# Reshaping an antibody against a DUF982 protein

The target is a DUF982 domain-containing protein from an Alphaproteobacteria bacterium, possibly just one domain of it.

Target sequence: MAIRVLLHGDVWFAPEDIAVLTAAFELALHKLELADRQDPLVVALAKFIIELAKAGERDPDKLCEGALKILRKSQLKL

Starting antibody Fv: VH: QVQLQQSGAELMKPGASVKISCKATGYIDENSWIAWVKQRPGHGLEWIGEINIERGKINYNEKFKGKATFTADTSSNTAYMQLSSLTSEDSAVYYCARSDEGFLQLEYWGQGTTLTVSS VL: DIQMTQTTSSLSASLGDRVTISCRASQDVDDFLNWYQQKPDGTVKLLIYYAYLLKSGVPSRFSGSGSGTDYSLTISNLEQEDIATYFCQQDYSLTRTFGGGTKLEIK

This is the structural model for those sequences.
Amino acid sequence: MAIRVLLHGDVWFAPEDIAVLTAAFELALHKLELADRQDPLVVALAKFIIELAKAGERDPDKLCEGALKILRKSQLKL
Amino acid sequence: QVQLQQSGAELMKPGASVKISCKATGYIDENSWIAWVKQRPGHGLEWIGEINIERGKINYNEKFKGKATFTADTSSNTAYMQLSSLTSEDSAVYYCARSDEGFLQLEYWGQGTTLTVSS
Amino acid sequence: DIQMTQTTSSLSASLGDRVTISCRASQDVDDFLNWYQQKPDGTVKLLIYYAYLLKSGVPSRFSGSGSGTDYSLTISNLEQEDIATYFCQQDYSLTRTFGGGTKLEIK
């Protein structure tokens, strides 16, 4: 699933920002070693990346690490 | 959009048991958590615990073990909380709230169910 | 358990004001801190999660800030519909805990 599929509704990003989000998402997927892009955790990861970017972050490494931090915390209740 | 519909108000006697329901509608995400929250005047909000409807995994607040029991019916997307051995301390408004898989925060809340325990 | 403290239990402000509601955790919660609004009719909504992320559909006049043990919710340009009680809540630990709430009234 490409992250741009989740970029709808009231949020808009410039093309260069979409490239940043895509880079962050692909890096995070690599670090999680997830093969199934339909996994609900992959959807949550993408949404966290988008929300962190809406809050102003534009560094793909910081977007990736921030989203992973939030996601890994939620996995503790699994 | 997700809506959580709780069962109606209950008037109960001490020592009885009650079962409160929380039905999710308008969404089909199967891997969600339903949390239960107690609100008494003067005591704020207390997290009772949570259940994953699909997997049946349960996390209880230790303070409520033995008082609250969670179950779920995946076919109707409904979570249940049973409160046993009711006392006046159980009189409260009880909320259910939902988190999607991967999310910690309580994104959607039910309308609340008022429980009154009186002799 | 992690104790959450909102030292201000009640707050009065005028329409158009900027108000800040504080929340302190008994230990570092690493930004795993949420804000909820409870209207007088009992309706509860999530406003802010992860200390500063705005829930979709929440007006931008709401914002969150802080880190470690000290967090704040800010409401700019106060409106009549903002009459409510505001609760912080940590989800850093498995056992979630809430602050005691801050009741906001418009004078």

The site is mostly helical, with a largely hydrophobic stretch from P40 to A55 and a lysine-rich one from K69 to L78. Target residues carry no prefix; H: and L: mark the antibody's heavy and light chains, each numbered sequentially. Nothing here was made or tested, so all structures and binding effects are predictions. Each mutant is compared with the working design, the best so far.

## L:Y49→I, L:Y50→W, L:Y52→I, L:Y92→L

Q: These tyrosines touch, respectively, F48; L52, K69 and I70; L52 and A55; and K73. Can other hydrophobic residues stand in?

A: The set is predicted to be harmful. The pose shifts, neither isoleucine keeps a steady contact, and hydrogen bonds to K69 and K73 disappear. Hydrophobicity alone seems insufficient.

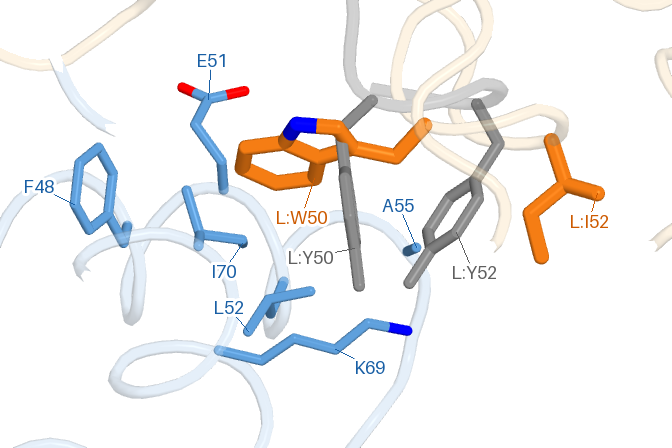
L:Y50→W and L:Y52→I near L52, A55 and I70, with old side chains gray, new ones orange and target residues blue. Here and below, any dashes link polar atoms that lie close in one sampled model; the description keeps to bonds found in a majority of the models.

## L:Y49→N

Q: Framework residue L:Y49 rests against F48. What does a small amide do there?

A: It is predicted to be highly damaging. No reliable pose emerges, suggesting that the ring helps seat the antibody.

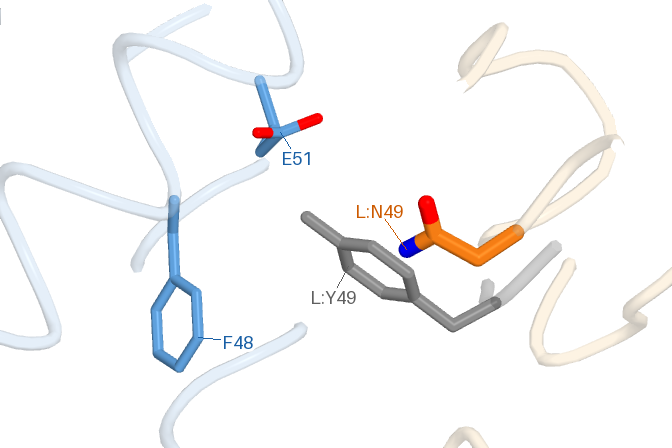
L:Y49→N beside F48 and E51.

## L:Y49→S, L:R96→S

Q: L:Y49 contacts F48, while L:R96 sits near the similarly charged K77. How do serines fare?

A: Together they are predicted to be harmful. Neither holds a steady contact, and any relief from repulsion is probably outweighed by lost packing.

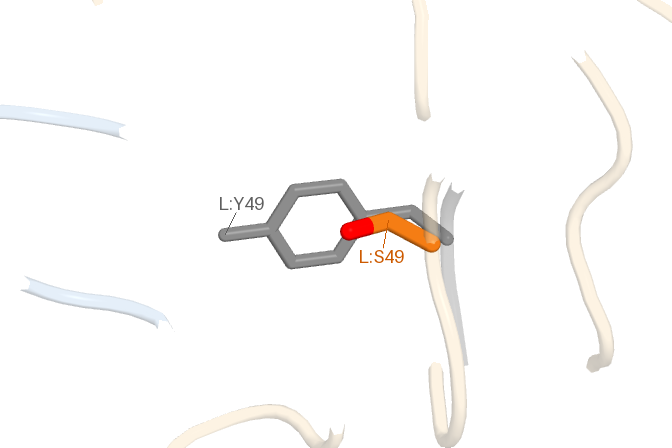
L:Y49→S, with the old binder overlaid on the new pose.

## L:Y52→N, L:L94→N

Q: In CDR-L2, L:Y52 covers L52 and A55; L:L94 only grazes K77. What if both become asparagine?

A: This pair is predicted to be damaging. Both lose touch with the target, and H:F103 leaves A44. A short amide is probably poor cover for a hydrophobic patch.

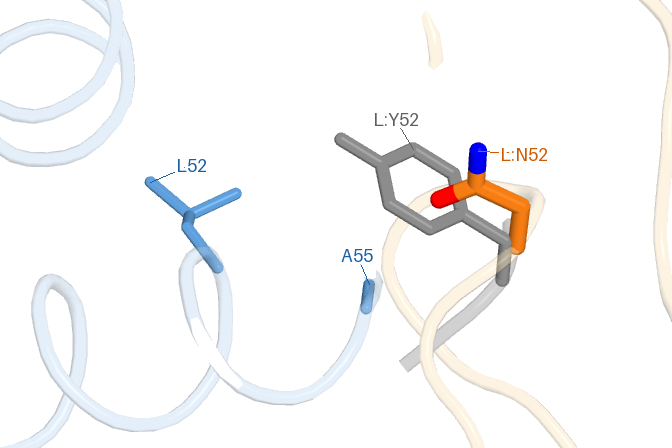
L:Y52→N with L52 and A55.

## H:N31→Y, L:Y92→D

Q: H:N31 has no steady partner, and L:Y92 lies against K73, hydrogen-bonding through its backbone. What follows from adding a ring at one and an acid at the other?

A: The mutant is predicted to be advantageous and becomes the working design. H:Y31 packs on P40, while L:D92 keeps the backbone bond and forms a salt bridge with K73. Either pairing could explain the gain.

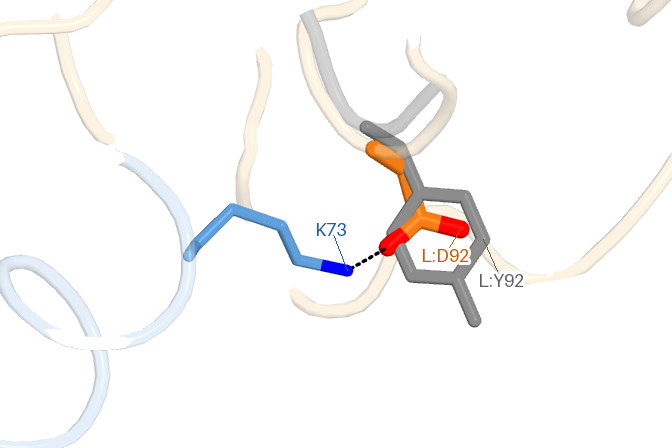
L:Y92→D beside K73.

## H:E101→Y, L:A51→G, L:Y52→L, L:T95→P

Q: H:E101 brushes the P40 region and L78, L:Y52 covers L52 and A55, and the others lack steady contacts. How does this combination fare?

A: It is predicted to be harmful. H:Y101 merely skims V43, A44 and K47, L:L52 scarcely reaches A55, and hydrogen bonds to K77 are lost. Looser contact may be responsible.

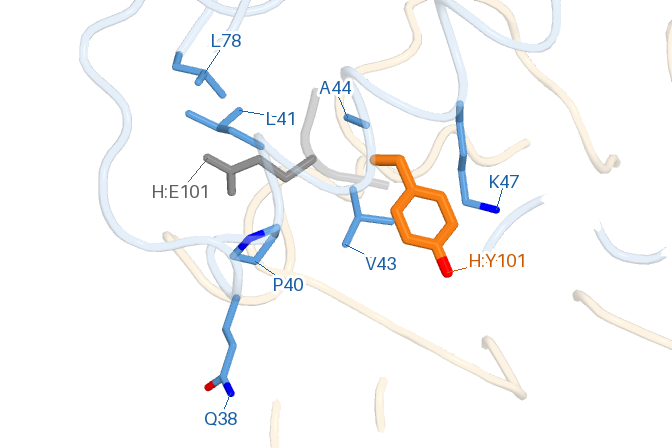
H:E101→Y among P40, V43, A44, K47 and L78.

## H:G102→P, H:F103→T, L:Y52→D, L:L53→F

Q: In CDR-H3, H:G102 bonds to S74, and H:F103 touches A44, K47, F48 and K77. L:Y52 and L:L53 cover E51, L52 and A55. What happens when both loops change?

A: The result is predicted to be severely damaging, with no dependable pose. Proline's constrained backbone, the loss of rings over hydrophobic surface, or an acid near E51 could each contribute.

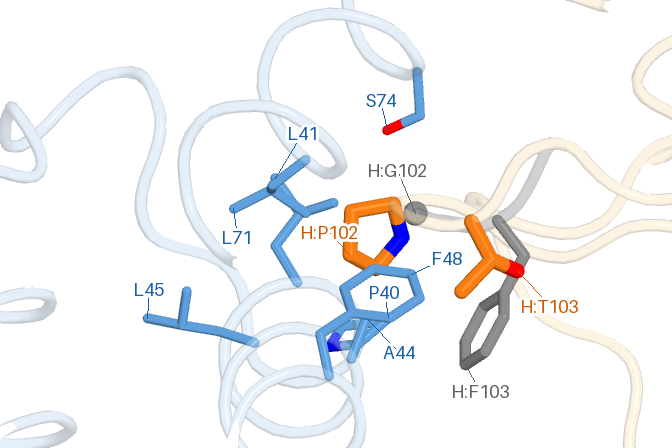
H:G102→P and H:F103→T near A44, F48 and S74, overlaid on the earlier pose.

## L:F32→Y, L:Y49→R, L:L54→F, L:D92→E

Q: L:F32 lies against K69, I70 and K73, L:Y49 against F48, and L:L54 faintly against E51. L:D92 pairs with K73. How do these replacements compare?

A: Collectively they are predicted to be very harmful. No convincing pose remains to explain why, though losing L:Y49 is again a suspect.

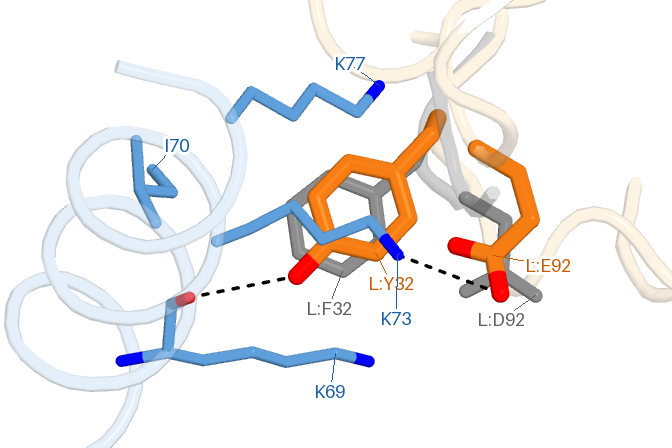
L:F32→Y and L:D92→E near K69, I70, K73 and K77.

## H:S99→I

Q: H:S99, in CDR-H3, just grazes K77. What does a branched hydrophobic side chain do?

A: Isoleucine is predicted to be helpful and joins the working design. It only brushes L78, but H:K57 now bonds to that residue's backbone, and H:E101 contacts S74 and L78. H:E50 loses its salt bridge with K77. The benefit seems indirect, perhaps from resettling the target's tail.

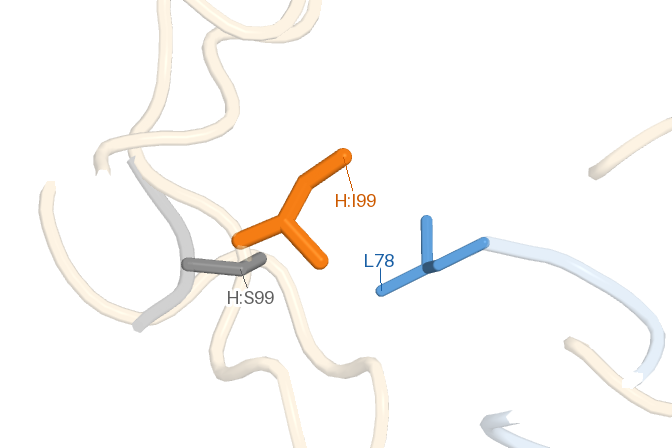
H:S99→I near L78, with the old binder overlaid on the new pose.

## H:I99→S, H:E101→D

Q: H:I99 brushes L78, and H:E101 touches L78 and bonds to S74. What if serine returns and the acid shortens?

A: Doing both is predicted to be harmful. The pose moves, H:D101 only skims A44 and K47, and H:K57 releases L78. Undoing the previous gain may account for this.

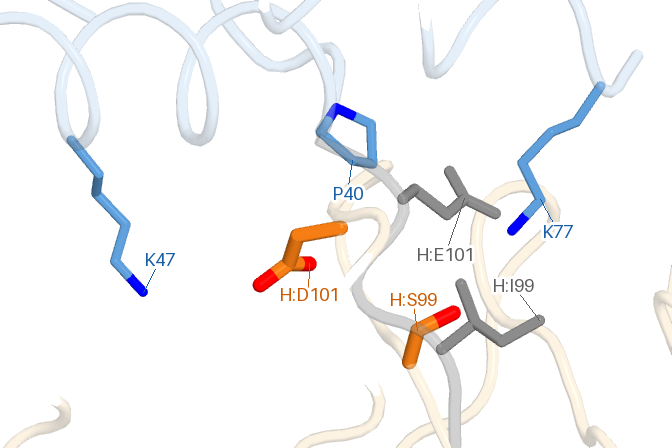
H:E101→D and H:I99→S near P40, K47 and K77, with the old binder overlaid on the new pose.

## H:K57→R, L:D30→G, L:Y50→F, L:D91→L

Q: H:K57 bonds to L78 and L:Y50 to K69, while L:D30 and L:D91 form salt bridges with K69 and K77. What do these changes bring?

A: They are predicted to be strongly damaging. The pose shifts, both salt bridges vanish, L:F50 lacks the hydroxyl for K69, and H:R57 hardly reaches L78. The lysines probably need their polar partners.

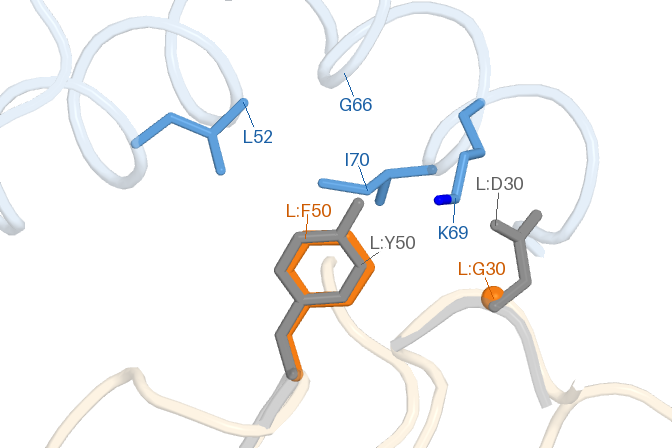
L:Y50→F and L:D30→G beside L52, K69 and I70.

## H:E101→Q, H:G102→V, L:Y52→M, L:S93→Y

Q: H:E101 and L:S93 make backbone bonds to S74 and K77, H:G102 grazes F48, I70 and S74, and L:Y52 touches A55. How does this bulkier set do?

A: It is predicted to be very harmful, yielding no trustworthy pose. Crowding where glycine and serine sat is one possible cause.

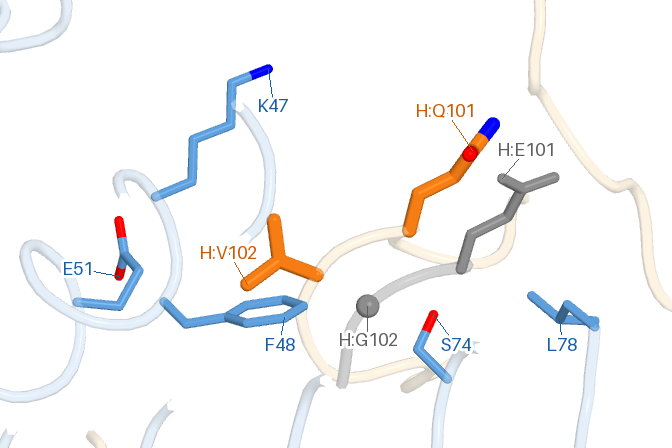
H:G102→V and H:E101→Q near F48, S74 and L78.

## H:D29→S, H:E54→G, H:E101→P, H:F103→H

Q: H:D29 and H:E54 have no steady contacts. H:E101 meets S74 and L78, and H:F103 now packs on F48, E51 and I70. What results from removing these acids and swapping the ring?

A: The combination is predicted to be advantageous, and the working design adopts it whole. H:P101 packs on P40, H:H103 lies against A44 and F48, and the backbones of H:G102 and H:H103 bond to S74. Proline may stiffen the loop usefully, but no change is tested alone.

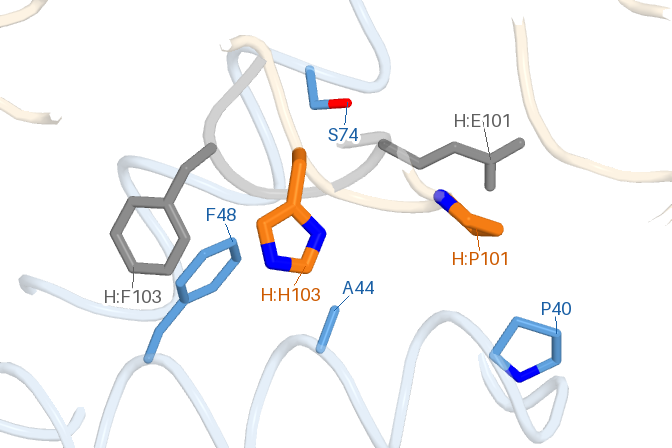
H:F103→H and H:E101→P with P40, A44, F48 and S74, the old binder overlaid on the new pose.

## L:F32→P, L:Y49→W, L:Y50→K, L:L94→I

Q: L:F32 and L:Y50 surround K69 and I70, L:Y49 meets F48, and L:L94 grazes K77. Can other shapes serve?

A: These are predicted to be severely damaging, and the pose becomes uncertain. Lost aromatic packing and a positive charge near K69 are plausible causes.

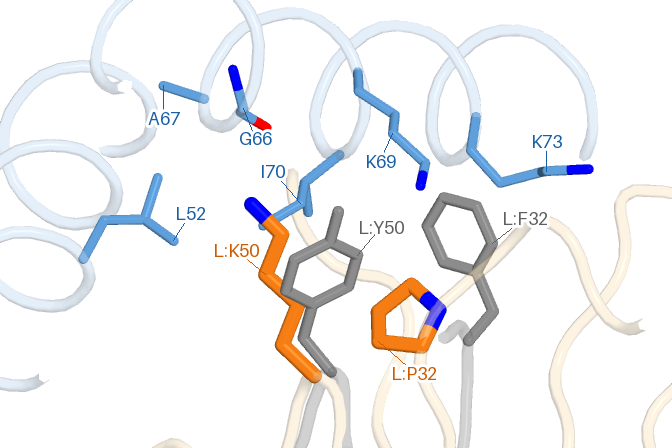
L:Y50→K and L:F32→P near L52, K69, I70 and K73, overlaid on the earlier pose.

## L:F32→Y, L:L94→W

Q: L:F32 packs on K69, I70 and K73, while L:L94 lightly touches K77. What do an added hydroxyl and a large ring do?

A: The pair is predicted to be harmful. L:Y32 bonds to the K69 backbone but gives up I70, and L:W94 still only grazes K77. The new bond may not repay the lost packing.

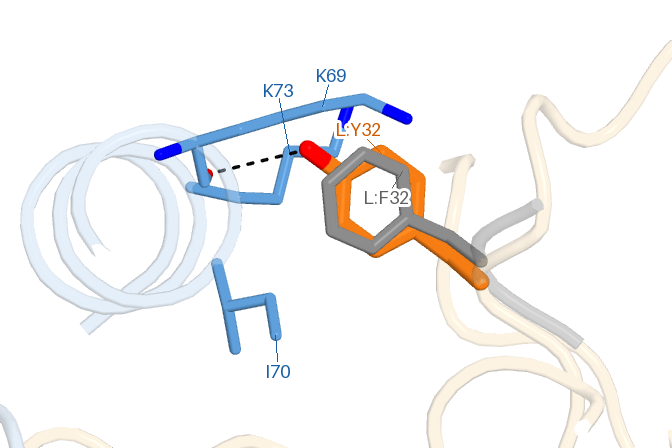
L:F32→Y beside K69, I70 and K73.

## H:E50→F

Q: H:E50, in CDR-H2, now rests against L78. How does phenylalanine suit that hydrophobic neighbor?

A: It is predicted to be highly damaging. The ring reaches L76 and L78, but H:N59 and L:D91 lose hydrogen bonds to K77, and H:H103 loses its bond to S74. Its bulk probably displaces the tail.

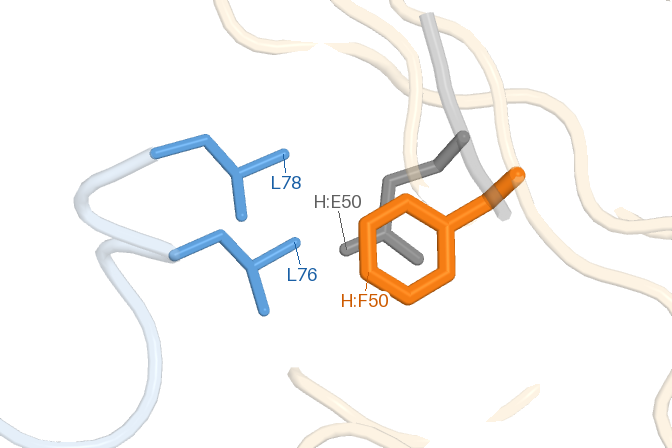
H:E50→F next to L76 and L78.

## The resulting design

The best design carries H:D29→S, H:N31→Y, H:E54→G, H:S99→I, H:E101→P, H:F103→H and L:Y92→D. It is predicted to bind far better than the start, with a confidently modelled interface.

Final sequence: VH: QVQLQQSGAELMKPGASVKISCKATGYISEYSWIAWVKQRPGHGLEWIGEINIGRGKINYNEKFKGKATFTADTSSNTAYMQLSSLTSEDSAVYYCARIDPGHLQLEYWGQGTTLTVSS VL: DIQMTQTTSSLSASLGDRVTISCRASQDVDDFLNWYQQKPDGTVKLLIYYAYLLKSGVPSRFSGSGSGTDYSLTISNLEQEDIATYFCQQDDSLTRTFGGGTKLEIK

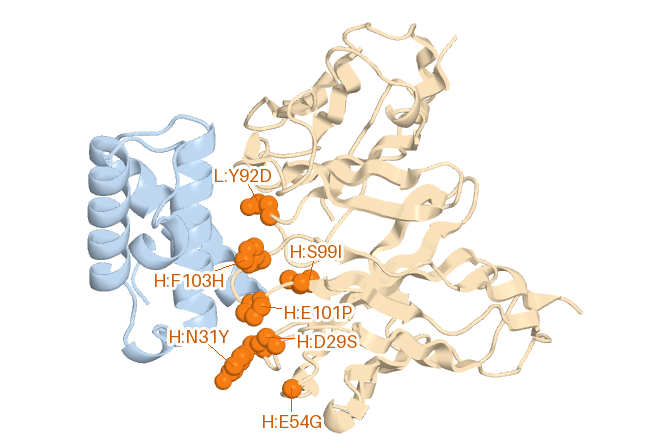
The final complex, with target pale blue, binder pale orange and changed side chains as orange spheres.

## What the target wants

The predictions favor rings over the hydrophobic face: L:Y49 on F48, L:Y50 and L:Y52 around L52, L:F32 on I70, H:H103 on A44 and F48, and H:Y31 with H:P101 on P40. They favor acids facing the lysines, with L:D30 at K69, L:D92 at K73 and L:D91 at K77.

The tail is held by hydrogen bonds from H:G102 and H:H103 to S74, H:N59 and L:S93 to K77, and H:K57 to L78, with H:L104 packing alongside. Isoleucine is preferred to serine at H:99.

The predictions argue most directly against asparagine at L:49 and phenylalanine at H:50. Evidence from combined changes also discourages stripping the light chain's rings or acids and enlarging H:G102. Extra hydrophobic contact appears a poor trade when it costs hydrogen bonds to the tail.